# A minibinder against an AMP-binding enzyme from Mycetohabitans

An aspartate on a loop is the lone acidic residue in a site that otherwise offers arginines, aromatic rings and small side chains. The target is an AMP-binding enzyme from Mycetohabitans, possibly just one domain of it, and the binder is a helical miniprotein of 77 residues. All structures and outcomes here are computed, so every binding verdict is a prediction from a modeled interface.

Target sequence: MDEIESCLATHPELTACAVVSSGSDGNTTITAFVVARDAPICPTDLSRFCYHRLARYMVPDQFRYLPDLPRTSTGKTHYQLLERQCDAKPD

Starting binder: SPSLDEQDVFNIVWGGIREIEKKEGKDLDEVLEELRSKENMLKFIDKQMPDLKKLPLYEKKVAYRLAKEHIEELIEQ

Here is the predicted structure of the unmutated complex.
Amino acid sequence: MDEIESCLATHPELTACAVVSSGSDGNTTITAFVVARDAPICPTDLSRFCYHRLARYMVPDQFRYLPDLPRTSTGKTHYQLLERQCDAKPD
Amino acid sequence: SPSLDEQDVFNIVWGGIREIEKKEGKDLDEVLEELRSKENMLKFIDKQMPDLKKLPLYEKKVAYRLAKEHIEELIEQ
């Protein structure tokens, strides 16, 4: 169950979201990719929205706005592509 | 060339705060209270963005200004 995506789906200014994790067991980074309904939301608004609604270990560490979520050939959210965007700097 | 936009700077700042919270067992308010100090804030920013020293002066000033503004917004909210 993806509680983080369910939480973000309740935000009135978002139309879509996809949450991925990256890194090792002791150093997991949670990234939320979000699509705004109209204009980009103040980033502090998203961080506080999550901080007050989720257990601390589930709060996203990163937020990235996209004009649209990438899709696979079958029309599903392309989580593998999103994960690769998070793996850019292992050092 | 590294073009840090406002969202990139926010993610670096927020991610760094989250890292301190996780590794030092402090909550958000404790971390933000320490960052009220200009000295602590500048040390934090330098740690999160070590390559700022390599940027032209104007870009460096812009990055520091954005980071400071995000920290202040987090403190005030």

That aspartate is the target's D61, and it forms salt bridges with R18 and K22 on the binder's helix 1. Along the same helix, Q7, N11, W14 and R18 hydrogen-bond to the target's backbone, F10 rests on the target's P43 and T44, and E21 reaches its Y51 and R56. The binder's L28 lies against Y51, while E73, L74 and Q77 meet the target helix carrying T44 and R48.

Each step makes substitutions in the incumbent, the best design so far, and is judged against it. Substitutions always refer to the binder.

## Step 1: F10V+E21N+I75Q

Variant F10V+E21N+I75Q is predicted to behave as a compromised binder. In helix 1, F10 covers the target's P43 and T44, whereas valine reaches only P43. Neutral N21 gives up the hydrogen bond to the target's Y51 and the salt bridge to R56, although the binder's D27 now pairs with that arginine. Position 75 makes no lasting contact either way. The smaller side chain and the lost charge are both plausible causes, and the starting design stays.

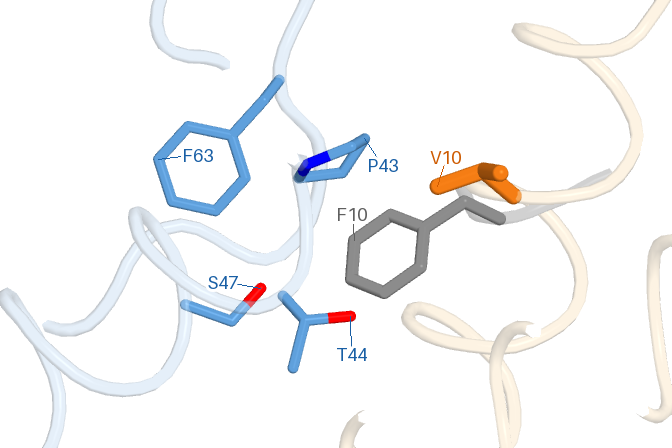
F10V beside the target's P43, T44, S47 and F63, with the old side chain gray, the new one orange and target residues blue. The close-ups each come from a single predicted structure, whose polar contacts are dashed; the description keeps to bonds found in a majority of the models.

## Step 2: W14D+D27E+L74T

Following W14D+D27E+L74T, the complex is predicted to be far less stable, and the binder cannot be placed reliably. In the incumbent, W14 lies against the target's S47 and D61 and hydrogen-bonds to the P60 backbone. Aspartate removes the ring and would put a negative charge near D61. That is my main suspect, but the binder's L74, which touches the target's T44, and its marginal loop residue D27 change too.

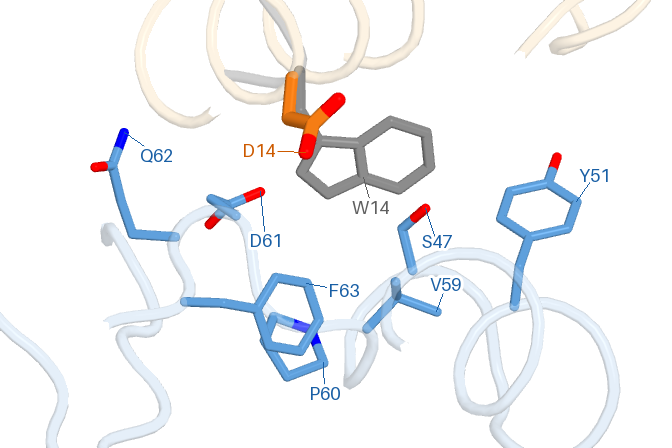
W14D laid onto the earlier design's pose, with the target's S47, Y51 and V59 through F63.

## Step 3: F10I

The F10I variant shows poorer predicted binding. Like valine, isoleucine keeps the target's P43 and loses T44, and this time nothing else is substituted. Hydrophobicity alone appears insufficient: a flat phenyl ring spans both residues, and a shorter, branched side chain does not. F10 stays.

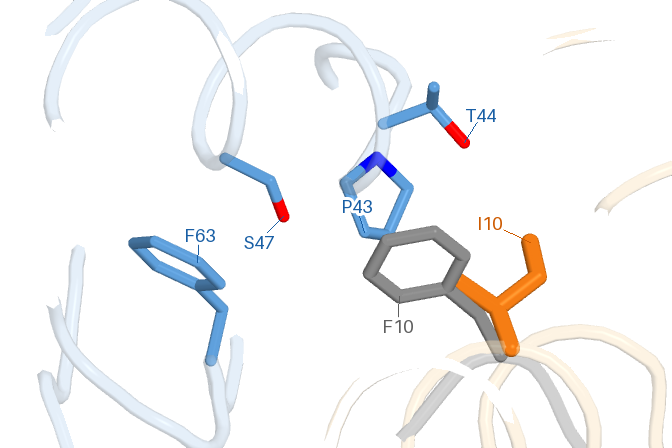
F10I with the target's P43, T44, S47 and F63.

## Step 4: S3P+L74I

I'd call S3P+L74I neutral for predicted binding. Position 3, in the binder's opening loop, has no lasting target contact with either residue. In helix 4, isoleucine only grazes the target's T44, where leucine sits against it, and the binder's Q7 slips off the target's Y65. These contacts seem to contribute little in their present form. The incumbent stands.

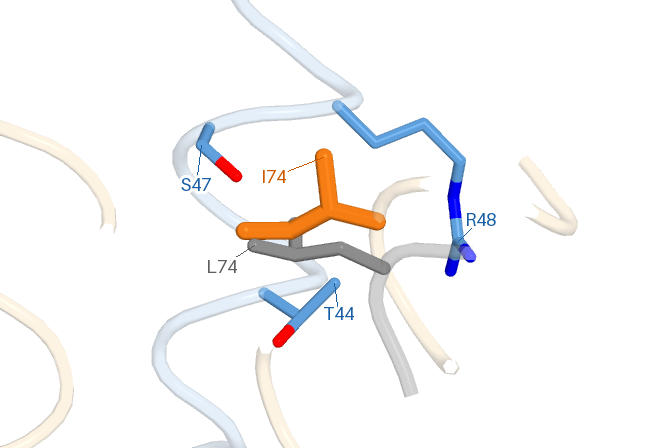
L74I with the target's T44, S47 and R48.

## Step 5: R18T+D27A

Variant R18T+D27A is predicted to behave as a severely compromised binder, with no trustworthy placement on the target. The incumbent's R18 hydrogen-bonds to the backbone of the target's R56 and V59, leans on V59 and pairs with D61. Threonine has neither the length nor the charge for this. The binder's D27 only brushes the target's Y51 and R56, so R18T is the likelier cause, though it is not isolated here.

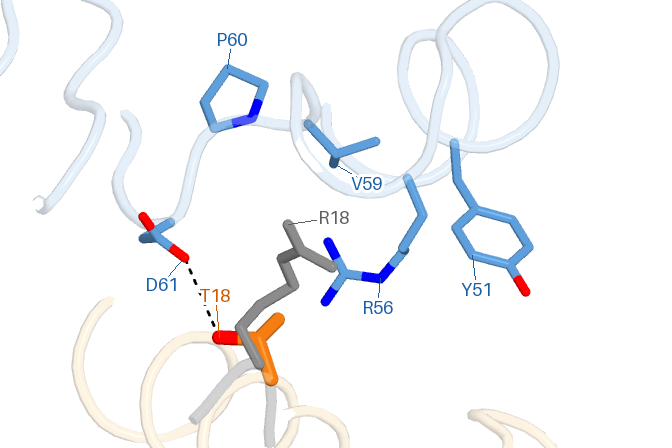
R18T with the target's Y51, R56, V59, P60 and D61.

## Step 6: R18H

Following R18H, the modeled complex is far less stable, again without a dependable binding position. This single substitution shows how much rests on R18. Histidine can donate a hydrogen bond, but it is short and mostly uncharged. It presumably cannot reach the target's backbone carbonyls and D61 together, as arginine does. R18 stays.

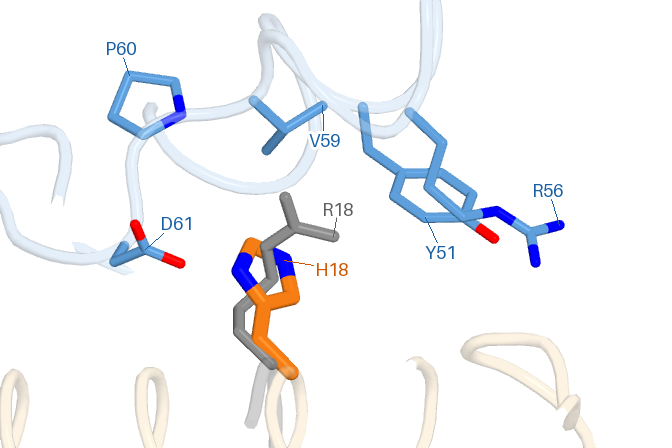
R18H with the target's Y51, R56, V59, P60 and D61.

## Step 7: Q7E+H70F+L74W

The Q7E+H70F+L74W variant shows better predicted binding and becomes the incumbent. In helix 4, leucine touches only the target's T44, while W74 spreads across T44, S47, R48 and Y51 and hydrogen-bonds to S47. An indole suits this partly polar helix face, offering both a broad surface and an NH donor.

In helix 1, Q7 bonds to the target's F63 backbone and touches Y65. E7 instead bonds to the Y65 backbone and lies along R64, a natural neighbor for an acid. F70, like the histidine before it, only skims the target's T44. W74 shows the most visible change, but the gain belongs to the three together.

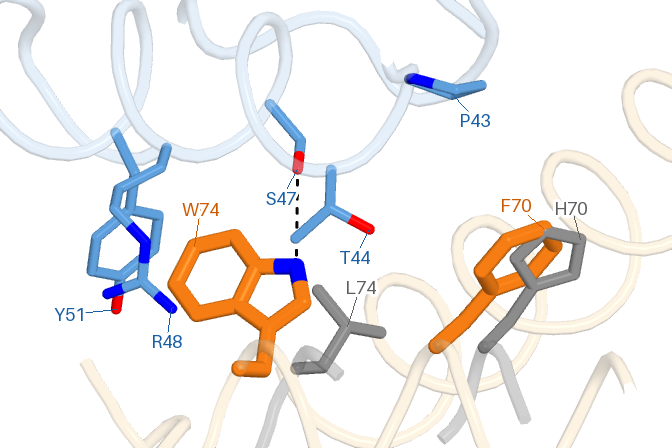
L74W and H70F with the target's P43, T44, S47, R48 and Y51.

## Step 8: E21D

I'd call E21D a winner for predicted binding, and it is carried forward. The shorter acid keeps the hydrogen bond to the target's Y51 and the salt bridge to R56, while no longer lying along the arginine. Elsewhere, the binder's L28 gains a backbone hydrogen bond with Y51 and F70 settles onto the target's T44, as a few other contacts fade. Aspartate may allow closer seating with less flexibility to lose. The similarly sized N21 of step 1 hardly engages either partner, which suggests that the charge matters too.

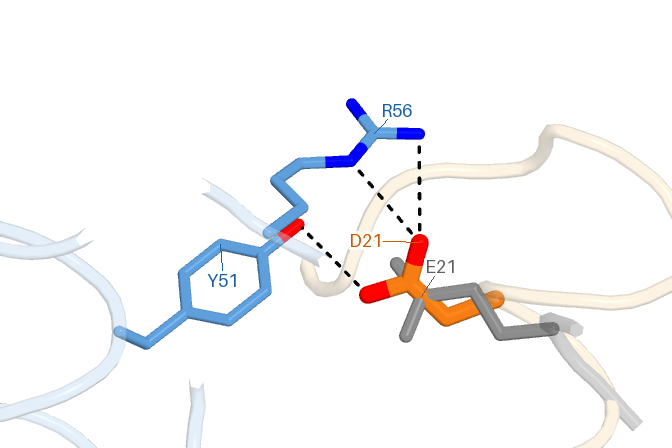
E21D with the target's Y51 and R56.

## Step 9: E7D+N11Q+D27E

Variant E7D+N11Q+D27E is predicted to behave as a much weaker binder and finds no convincing position. In the incumbent, E7 forms a salt bridge with the target's R64 and bonds to the Y65 backbone, while N11 touches Q62 and bonds to the F63 backbone. D27 remains peripheral. Each substitution changes length by just one methylene, but hydrogen bonds to a strand need precise geometry. Shortening one contact residue while lengthening the other may spoil the fit.

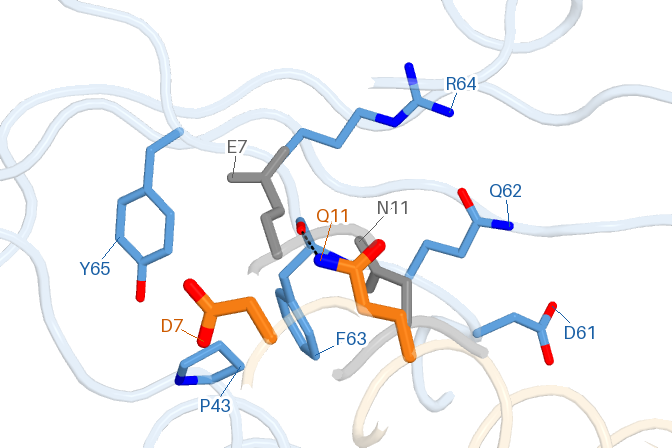
N11Q and E7D with the target's P43 and D61 through Y65.

## Step 10: D8K+L32A+F70T

Following D8K+L32A+F70T, the complex is predicted to be less stable. The binder's D8 pairs with the target's R64. Lysine reverses that charge and makes no lasting contact, and the salt bridge from E7 to R64 goes as well. T70 loses the phenyl ring's contact with the target's P43 and T44, and A32 in helix 2 gives up a faint touch on R48. Lost charge pairing and lost surface could both contribute, and none of these is kept.

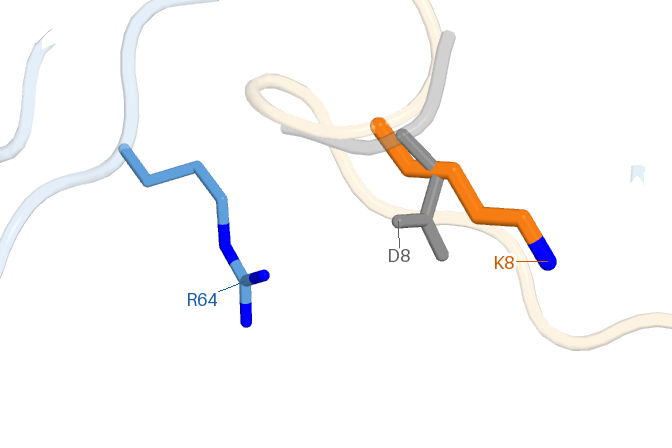
D8K with the target's R64.

## Step 11: E7D+D8H+L32F

The E7D+D8H+L32F variant shows much poorer predicted binding. D7 touches the target's Y65 but loses the backbone hydrogen bond there and the salt bridge to R64. H8 abandons R64 too, and the bulkier F32 finds no target partner. The binder's F10 also comes off the target's T44. With step 10, this suggests that R64 is best met by acids, with glutamate's reach at position 7.

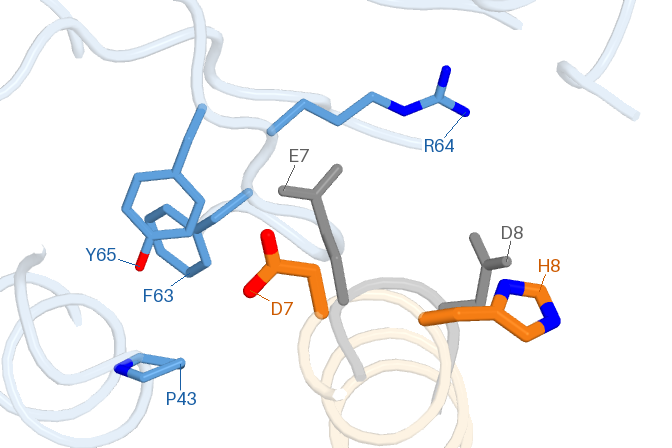
E7D and D8H with the target's P43, F63, R64 and Y65.

## Step 12: E7F+Y64R+W74F

I'd call E7F+Y64R+W74F a heavy loser for predicted binding. F7 rests against the target's P43 and Y65 but cannot supply glutamate's polar bonds, and the binder's D8 also loses the target's R64. F74 still covers the target's T44 and lies against S47, yet has no NH to bond with the serine. The binder's own position 64, in helix 4, stays clear of the target. Nonpolar contact seems a poor exchange for these bonds, though the costs cannot be separated.

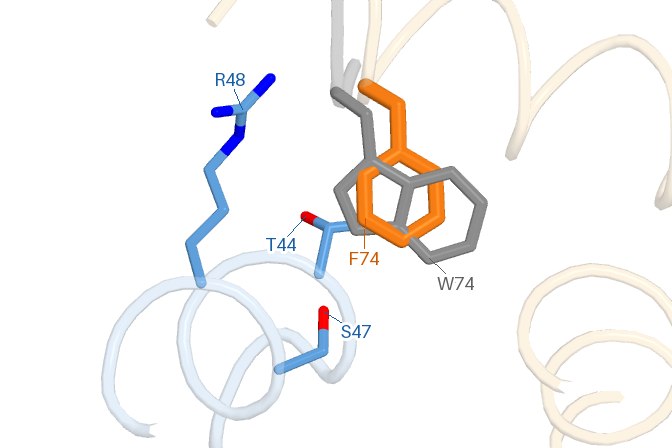
W74F with the target's T44, S47 and R48.

## Step 13: K26Y

Variant K26Y is predicted to behave as a weaker binder. The loop lysine scarcely meets the target's R56, whereas Y26 makes a backbone hydrogen bond with it. Meanwhile, the binder's L28 loses its backbone bond with the target's Y51, and R18 and W74 add contact with D61 and Y51, respectively. The loop may shift unfavorably, but these mixed changes do not clearly explain the result. K26 stays.

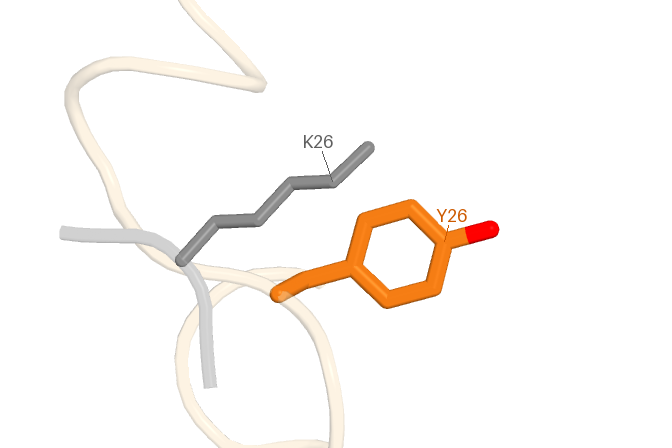
K26Y, with no target residue near enough to be drawn.

## Step 14: R18P

Following R18P, the predicted complex is far less stable. Proline hardly reaches the target's V59 and D61, and arginine's salt bridge and bond to the R56 backbone disappear. The binder's K22 also lets go of D61, leaving the aspartate without either partner. Proline may distort helix 1, but the threonine and histidine results suggest that losing arginine is damaging enough.

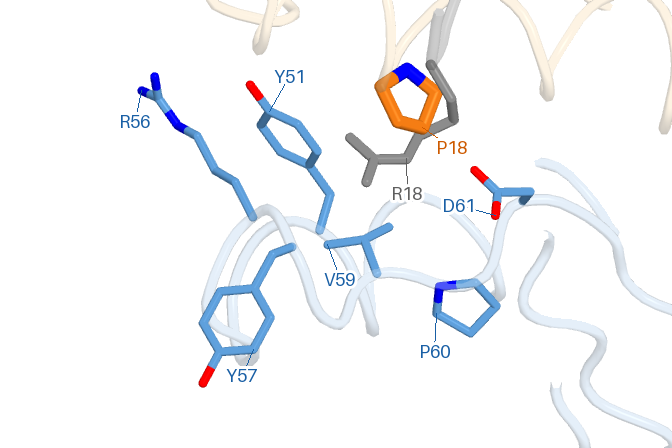
R18P with the target's Y51, R56, Y57, V59, P60 and D61.

## Step 15: F10Y+L32I

The F10Y+L32I variant shows much poorer predicted binding. F10 sits against the target's P43, T44 and F63. Tyrosine loses F63 but adds hydrogen bonds to the P43 backbone and S47, while the binder's W74 loses its own bond to S47. I32 drops only a faint contact with the target's R48. The new hydroxyl may compete with W74 and be costly to bury, although it is not tested alone. Neither substitution is kept.

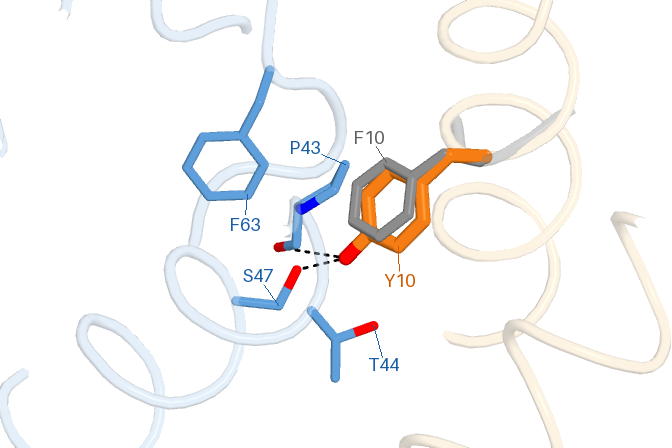
F10Y with the target's P43, T44, S47 and F63.

## Step 16: P50E+E69K

I'd call P50E+E69K a winner for predicted binding, and it becomes the incumbent. Neither position, in helix 3 and helix 4 respectively, holds a lasting target contact before or after, so the contacts do not explain the gain. Replacing a helical proline or rearranging charges might steady the binder's fold, but that is conjecture.

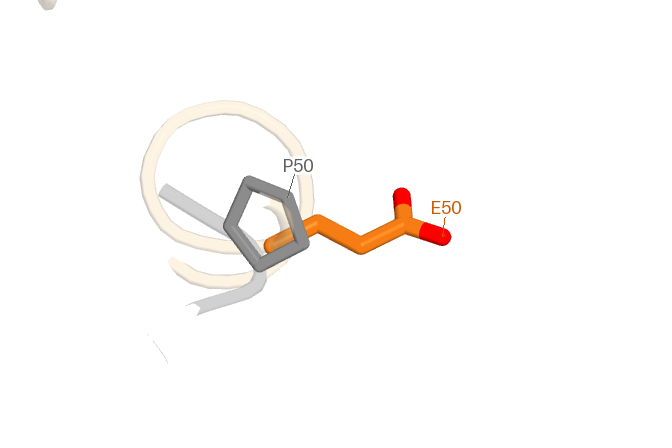
P50E, with no target residue near enough to be drawn.

## Step 17: F70Y+E73Y

Variant F70Y+E73Y is predicted to behave as a badly compromised binder. Both helix 4 positions still touch the target's T44. Y73 trades glutamate's hydrogen bond to T44 for one to R48, removing a negative charge near that arginine. Y70 adds a hydroxyl with no evident target partner. Crowding or the lost charge may contribute, but such modest contact changes do not account for so large a drop. The incumbent stays.

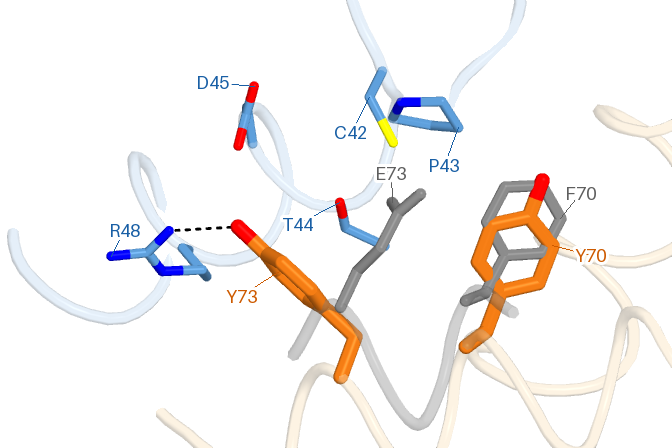
E73Y and F70Y with the target's C42, P43, T44, D45 and R48.

## What this target wants

The best design comes from step 16 and carries Q7E+E21D+P50E+E69K+H70F+L74W. Its interface is modeled with confidence, and its predicted binding is far better than the starting design's.

Final binder: SPSLDEEDVFNIVWGGIREIDKKEGKDLDEVLEELRSKENMLKFIDKQMEDLKKLPLYEKKVAYRLAKKFIEEWIEQ

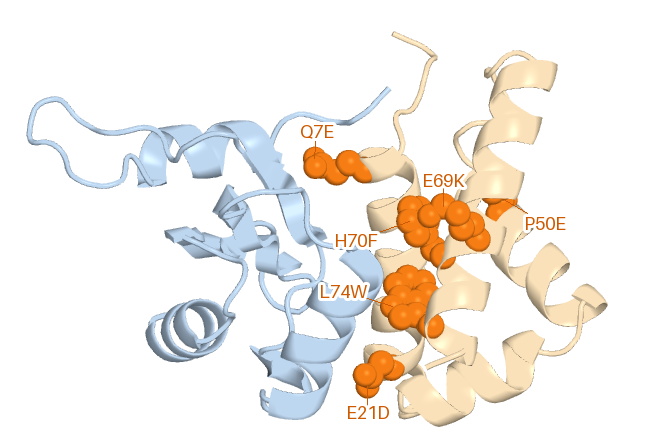
The final complex, with the target pale blue, the binder pale orange and the side chains that differ from the start as orange spheres.

The predictions favor an interface carried by the binder's helix 1. Arginine at 18 has the firmest support, linking the target's D61 to the R56 and V59 backbone, with K22 also pairing with D61. Acids suit the target's arginines: E7 and D8 for R64, and the short D21 for R56. Plain phenylalanine at 10 covers the target's P43 and T44. W14 and N11 supply hydrogen bonds to the target's backbone, though neither is tested alone.

Against the target's helix, the favored arrangement is W74 bonded to S47, with F70 and E73 on T44, L28 on Y51 and Q77 at R48. The evidence for the helix 4 choices comes from combined substitutions, as does that for E50 and K69 away from the interface.

The predictions argue against replacing R18, shrinking F10, shortening E7, removing the acids that face the target's arginines, or putting tyrosine at 26. Variants with tyrosine at 10, or at 70 and 73, also fare poorly despite new hydrogen bonds, so each added bond needs weighing against the one it displaces.